Designing a minibinder for a bacterial GntR family transcriptional regulator

Target sequence: MAIIDYQDGRPIYEQIVDYYKHLILIGALEEDAQMPSVRNLAMELSTNPNTVQKAFMELERQGFIYTVKGRGNFVKNNQSLKQERQEELTDQLVELLQEAKRLDMNLDALVTRALERTGK

Starting binder: SMLERVAKRLNELLPGVNVTVESYSDERYLAEFSDGGPTYYSLLKKEKAKTPEGIAKELKNAFLAAKERNQ

Here is the predicted structure of the unmutated complex.
């Protein structure tokens, strides 16, 4: 499991945030699933527990997890954030299609090729 | 009581695991699982299961998934 890429220029805590954010948004971690403990994850990643704690605090601030005092961190079902990410992806796709249109590309052919490459 | 029946069922489903169950909030049950290693917790929305059997199975599945992820 490659949660951290040391060749990535981003802070390690930000990479941890992005990894778990992705898992939560795609449903790989379901609502109310228990996150690994800060200590166990820090040991697994060979990083400072304070770095993992900072990542979990940021995930909680963004609404992806919640804390049960003395018990740990748990996944939060945040449909508004999932919907917001879906809208962001739509906007990004529109930007790409507008560029393709300026290049006089066949947009239907472009989208068909992209869908084939994503599979199902 | 509901909670006693859930805990009894969990003890049957998970021999050797100490289980306690509580009403954590108006919306969720909380179960604690201890088997000599790390302590695990499972949360379950009360709306997802209404019978002791259903509640126990959901809490058990959440516990096993959490244990697998931490190993």

All structures and binding outcomes here are computational predictions, and none has been measured.

Step 1. L43S + R69K is predicted to bind worse than the starting design. In that design, L43 on the binder's third strand rests against target D32, Y66 and F74, while R69 on its second helix lies against target L29 and hydrogen bonds to the backbone of target Q34. Serine removes most of a hydrophobic side chain, and lysine keeps the charge but lacks arginine's guanidinium. The variant has no reliable pose, and either swap could be responsible. The start remains the incumbent.

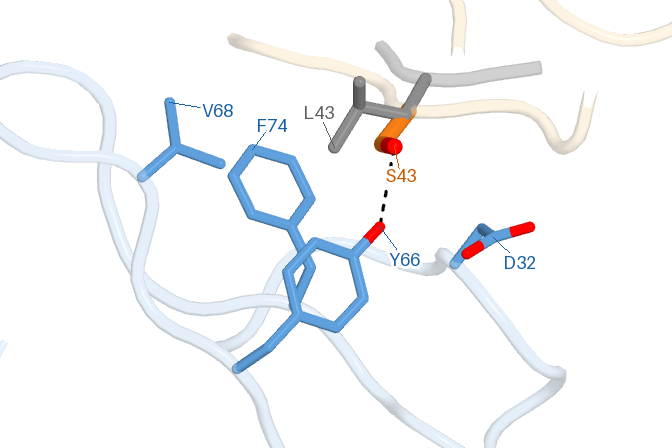
L43S near target D32, Y66, V68 and F74, with the old side chain in gray, the new one in orange and target residues in blue. Here and below, any dashes link polar atoms that lie close in one sampled model; the discussion ignores those that don't recur across predictions.

Step 2. L43K + E47S also scores below the incumbent and is set aside. Binder E47 sits in a loop with no lasting target contact, so suspicion falls mainly on position 43. Lysine might seem a match for target D32, but it would also put a charge beside the rings of target Y66 and F74. That reading is tentative, since the model cannot place this variant with confidence.

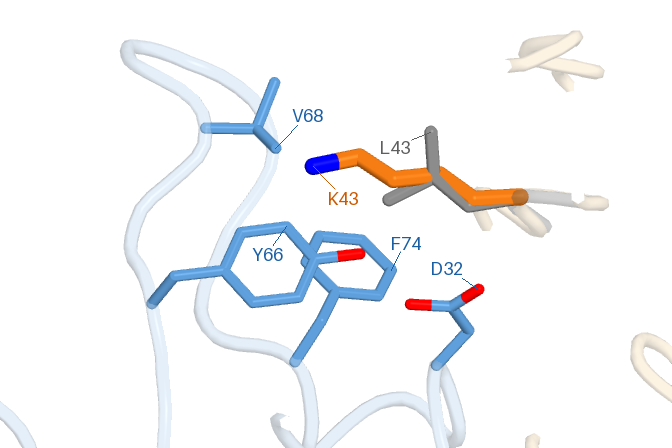
L43K, laid onto the earlier design's pose, with target D32, Y66, V68 and F74.

Step 3. L43P + A66N is predicted to stabilize the complex greatly, and the pair becomes the incumbent. Proline gives up the contact with target Y66 but keeps a compact nonpolar surface against target D32 and F74. On the binder's second helix, A66 only grazed target Q34, whereas N66 lies against it and hydrogen bonds to its backbone. Binder N70 also gains a bond to that backbone as binder R69 loses its own. An amide suits the exposed backbone of a loop, which may explain the gain, but the two swaps cannot be credited separately.

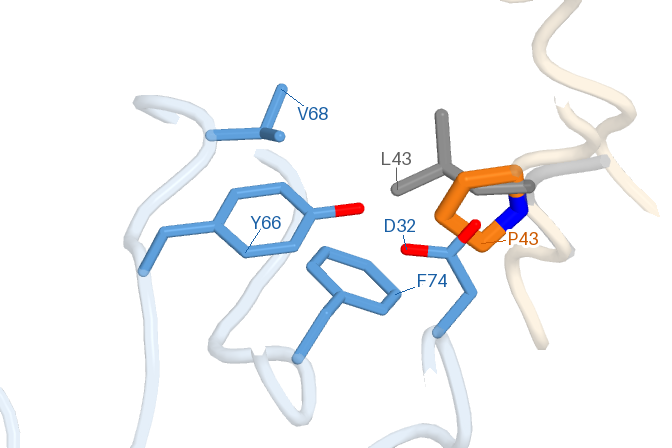
L43P beside target D32, Y66, V68 and F74.

Step 4. K48R scores about level with the incumbent. This binder loop position makes no sustained contact with the target as lysine or as arginine, so exchanging one positive side chain for another has little to act on. K48 stays.

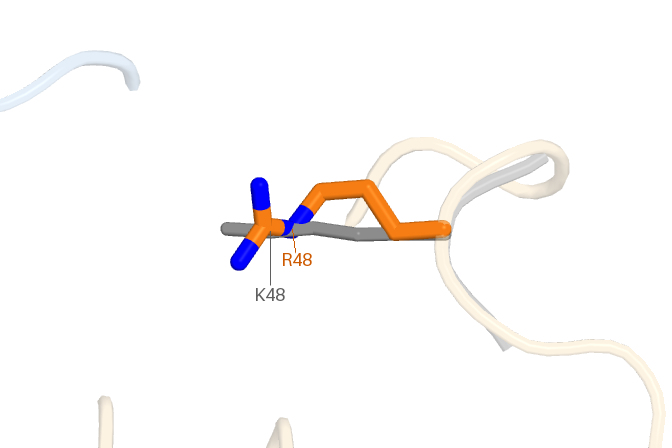
K48R, with no target residue close enough to be drawn.

Step 5. With P43F + R69K + N70L, predicted binding is far worse, and the incumbent stands. Phenylalanine puts a bulky ring where proline meets target D32 and F74. Lysine replaces the arginine lying against target L29, and leucine cannot make the side-chain hydrogen bond that binder N70 offers to the backbone of target Q34. No trustworthy pose emerges to show which of these matters.

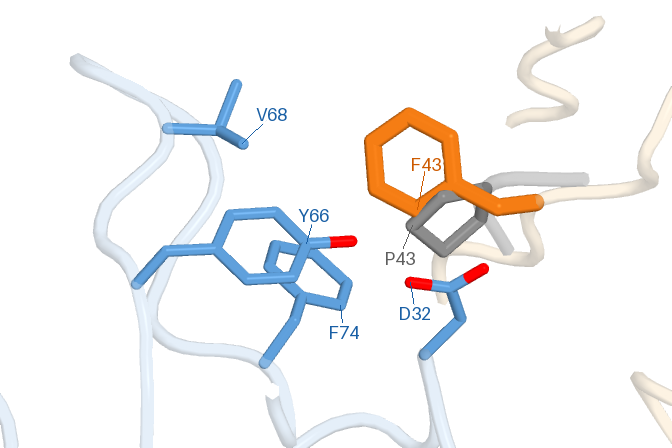
P43F with target D32, Y66, V68 and F74.

Step 6. R28Y + K45G is predicted to destabilize the complex severely and is dropped. In the incumbent, R28 on the binder's second strand forms salt bridges with target E31 and D32, while K45 on the third strand both leans on that glutamate and pairs with its charge. The swaps strip both positive charges from opposite this acidic loop, and glycine may also loosen the strand. Either effect could explain why the binder no longer docks convincingly.

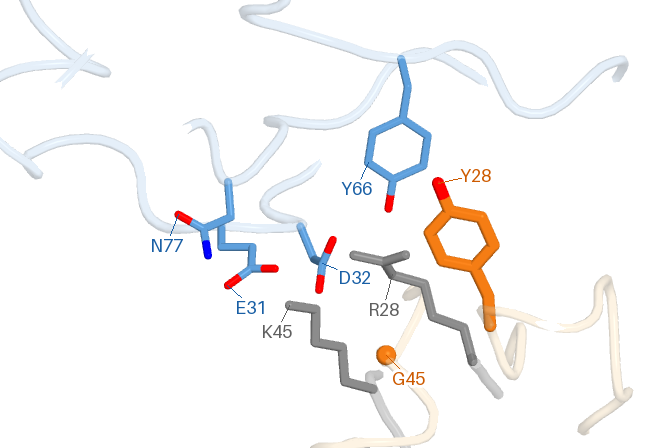
R28Y and K45G near target E31, D32, Y66 and N77.

Step 7. L44V + K45R + N66L scores far below the incumbent, which is retained. Binder L44, on the third strand, only brushes target D32, and arginine at 45 preserves the charge facing target E31. The clearest chemical loss is at binder position 66, where leucine has no amide to bond with the backbone of target Q34. The pose is uncertain, however, so the two milder swaps cannot be cleared.

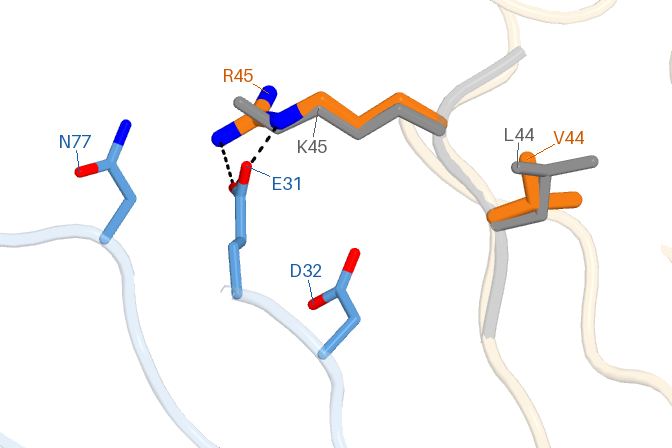
K45R and L44V near target E31, D32 and N77.

Step 8. Y41F + P43L is predicted to bind worse, and neither swap is kept. On the binder's third strand, F41 does what tyrosine did, keeping a backbone hydrogen bond to target Q34 and setting its ring against target R71 and F74. L43 retains target D32 and F74 and regains target Y66. The contacts therefore do not explain the decline. Proline may help through its rigid backbone, but this pair does not isolate that.

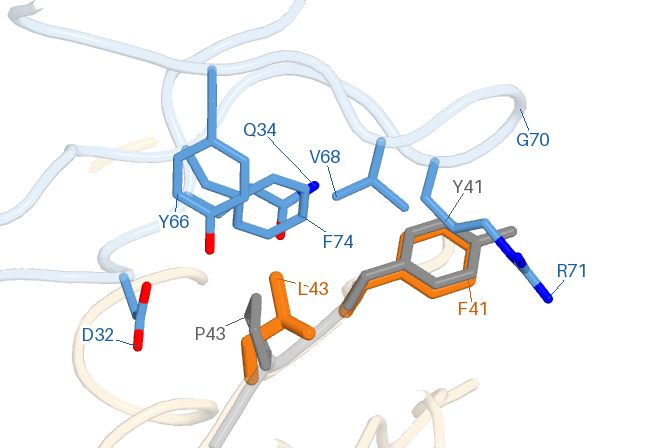
Y41F and P43L among target D32, Q34, Y66, V68, G70, R71 and F74.

Step 9. For R28S + Y40H + L44V, the prediction is a strongly destabilized complex, so the incumbent holds. Binder Y40 and L44, both on the third strand, make only glancing contact with target Q34 and D32, respectively. Serine at 28 is too short and lacks the charge to replace the salt bridges to target E31 and D32. That makes it the likeliest cause, although there is no dependable pose and L44V has now appeared in two poor variants.

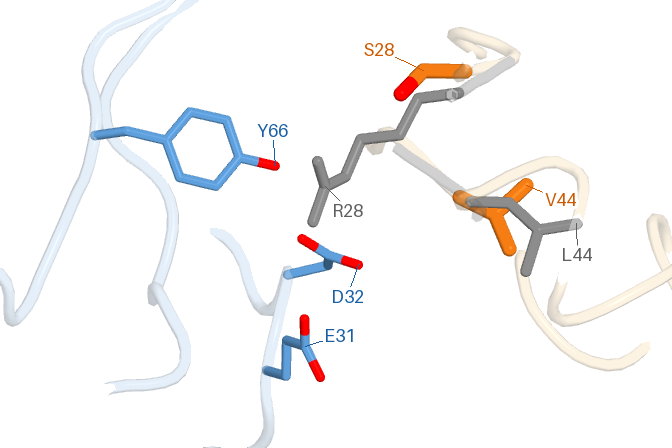
R28S and L44V near target E31, D32 and Y66.

Step 10. R28Q + Y41L + K45Y falls far below the incumbent in score and is discarded. Glutamine and tyrosine can donate hydrogen bonds, but neither offers a positive charge to target E31 and D32. Leucine at 41 also removes the flat ring lying against target R71 and F74. The binding mode is unresolved, and the result echoes step 6 without separating charge from ring.

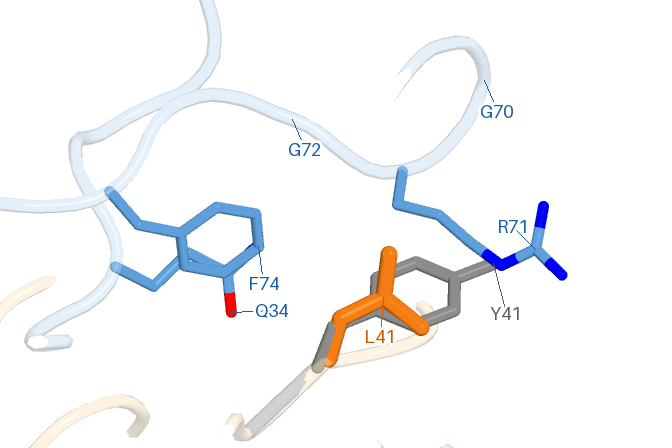
Y41L, laid onto the earlier design's pose, with target Q34, G70, R71, G72 and F74.

Step 11. N66S + R69K is predicted to bind much worse, leaving the incumbent in place. Both swaps look conservative and both lie on the binder's second helix. Serine may be too short to reach the backbone of target Q34, and lysine may cover target L29 less well than arginine. All three variants carrying R69K have lacked a credible pose, though it has never been tested alone.

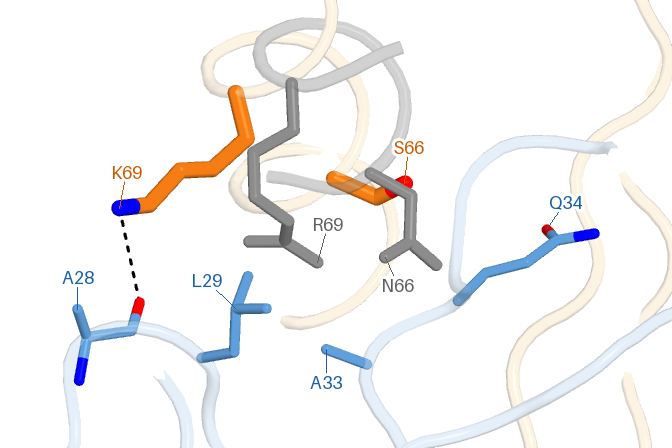
R69K and N66S near target A28, L29, A33 and Q34.

Step 12. Y24L + L30I + Y41F scores above the incumbent and replaces it. L24, on the binder's first strand, meets target V68 as tyrosine did, and I30 on the second strand still lies against target R71. F41 keeps its backbone bond to target Q34 and its contacts with target R71 and F74. With the partners unchanged, the contacts give no clear reason for the gain. Leucine may fit the valine better, and β-branched isoleucine may favor the strand. Y41F also appeared in step 8, so it is at least tolerated here, which hints that P43L caused that earlier decline.

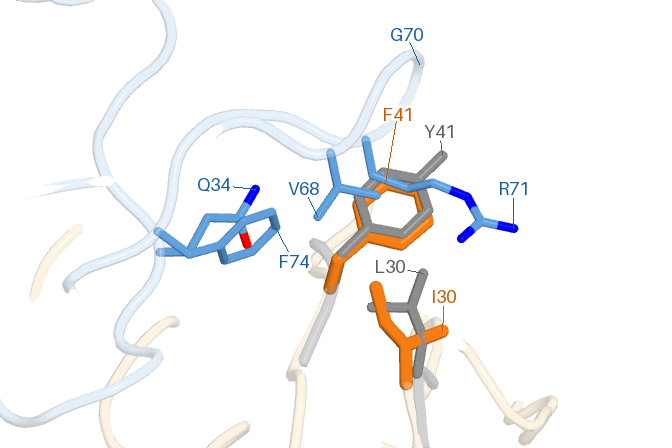
Y41F and L30I with target Q34, V68, G70, R71 and F74.

Step 13. F41Y + P43N is predicted to destabilize the complex sharply and is not adopted. The model finds no secure placement for it. Tyrosine at 41 sat well against target R71 and F74 in earlier incumbents, so asparagine is the stronger suspect. Like serine and lysine before it, it brings a polar group to a site that seems to prefer a nonpolar surface against target F74.

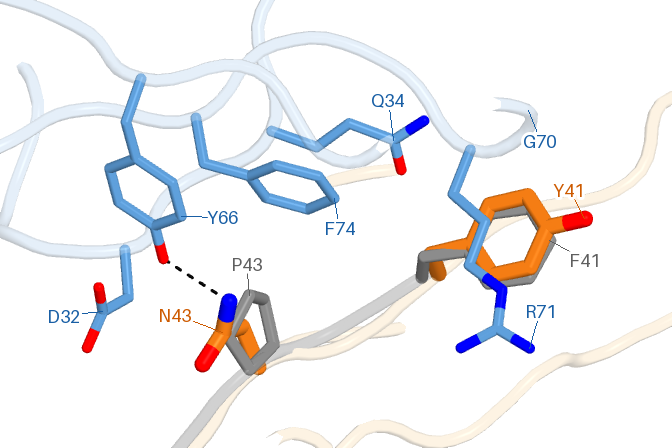
F41Y and P43N among target D32, Q34, Y66, G70, R71 and F74.

Step 14. L24E + P43K + N66W scores far below the incumbent, which carries on. Glutamate puts a charge where leucine meets target V68, lysine puts another by target F74, and tryptophan replaces the small amide at target Q34 with a large ring. Each is a plausible mismatch, and without a settled pose they cannot be ranked.

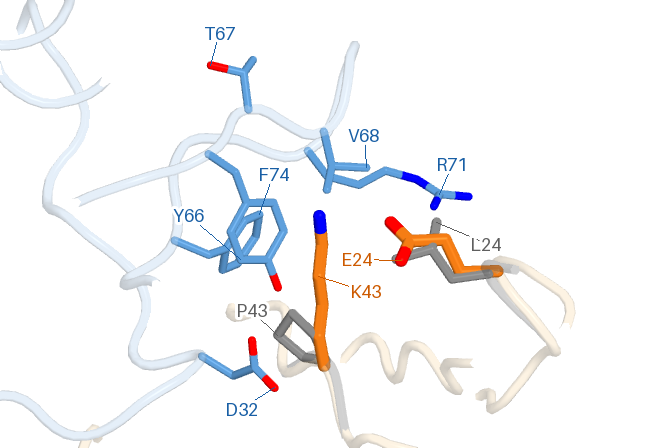
P43K and L24E, laid onto the earlier design's pose, with target D32, Y66, T67, V68, R71 and F74.

Step 15. N70L is predicted to stabilize the complex and becomes the incumbent. In the design from step 12, N70 on the binder's second helix only skims target Q34 and P36. Leucine packs against both, and binder R69 recovers its hydrogen bond to the backbone of target Q34. This swap stands alone, so the gain belongs to it, probably because a hydrophobic side chain suits the proline ring better than a loosely engaged amide. It also points to P43F or R69K as the trouble in step 5, though the background differed there.

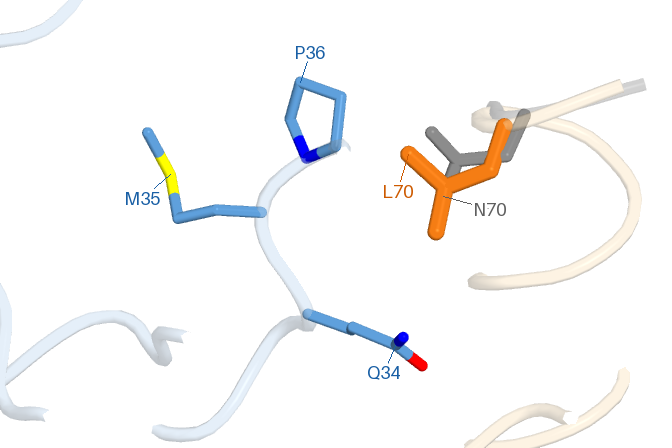
N70L beside target Q34, M35 and P36.

Step 16. S42A + P43I + N66A is predicted to bind worse and is left behind. Position 42, on the binder's third strand, has no steady target contact before or after. I43 touches target D32 and F74 and adds target Y66, much as leucine did. A66 loses the hydrogen bond to target Q34 and barely reaches it. Elsewhere, binder F41 gains packing against that glutamine while binder K45 loses its packing against target E31. The missing hydrogen bond is a reasonable explanation, but losing proline may contribute too.

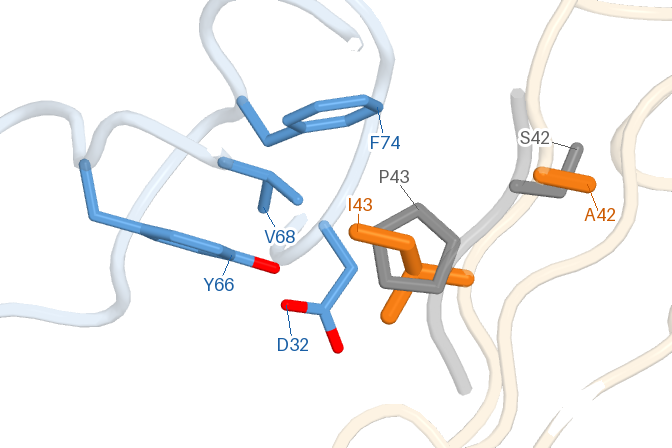
P43I and S42A near target D32, Y66, V68 and F74.

The best design is the incumbent from step 15, which carries Y24L + L30I + Y41F + L43P + A66N + N70L. It is predicted to bind far better than the start, with a confidently modelled interface.

Final binder: SMLERVAKRLNELLPGVNVTVESLSDERYIAEFSDGGPTYFSPLKKEKAKTPEGIAKELKNAFLANKERLQ

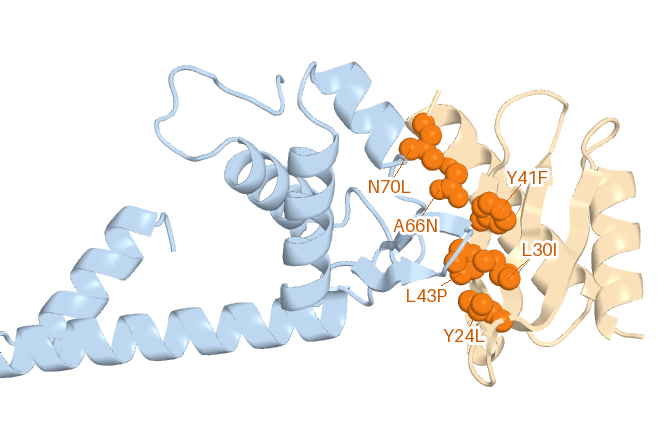
The whole final complex, with the target in pale blue, the binder in pale orange and side chains that differ from the start as orange spheres.

The predictions favor a binder that presents mostly nonpolar side chains to the target's strands. That means leucine at 24 against target V68, isoleucine at 30 against target R71, and an aromatic ring at 41 against target R71 and F74. Binder E22 adds a salt bridge to target R71, though it was never varied. Position 43 appears to need a modest aliphatic side chain, with proline in the best design. Leucine and isoleucine preserve the pose there, while every variant with a polar, charged or aromatic residue lost it, always alongside other swaps.

Along the target's loops, the predictions favor positive charge from binder R28 and K45 facing target E31 and D32, with R28 also hydrogen bonding to target Y66. On the binder's second helix, they favor N66 and R69 bonding to the backbone of target Q34, and leucine at 70 covering target Q34 and P36. They argue against removing those charges, replacing N66 or R69 even with similar residues, or chasing an extra contact with target Y66 by enlarging position 43. Among the gains, only N70L was tested alone, so the other preferences remain inferences.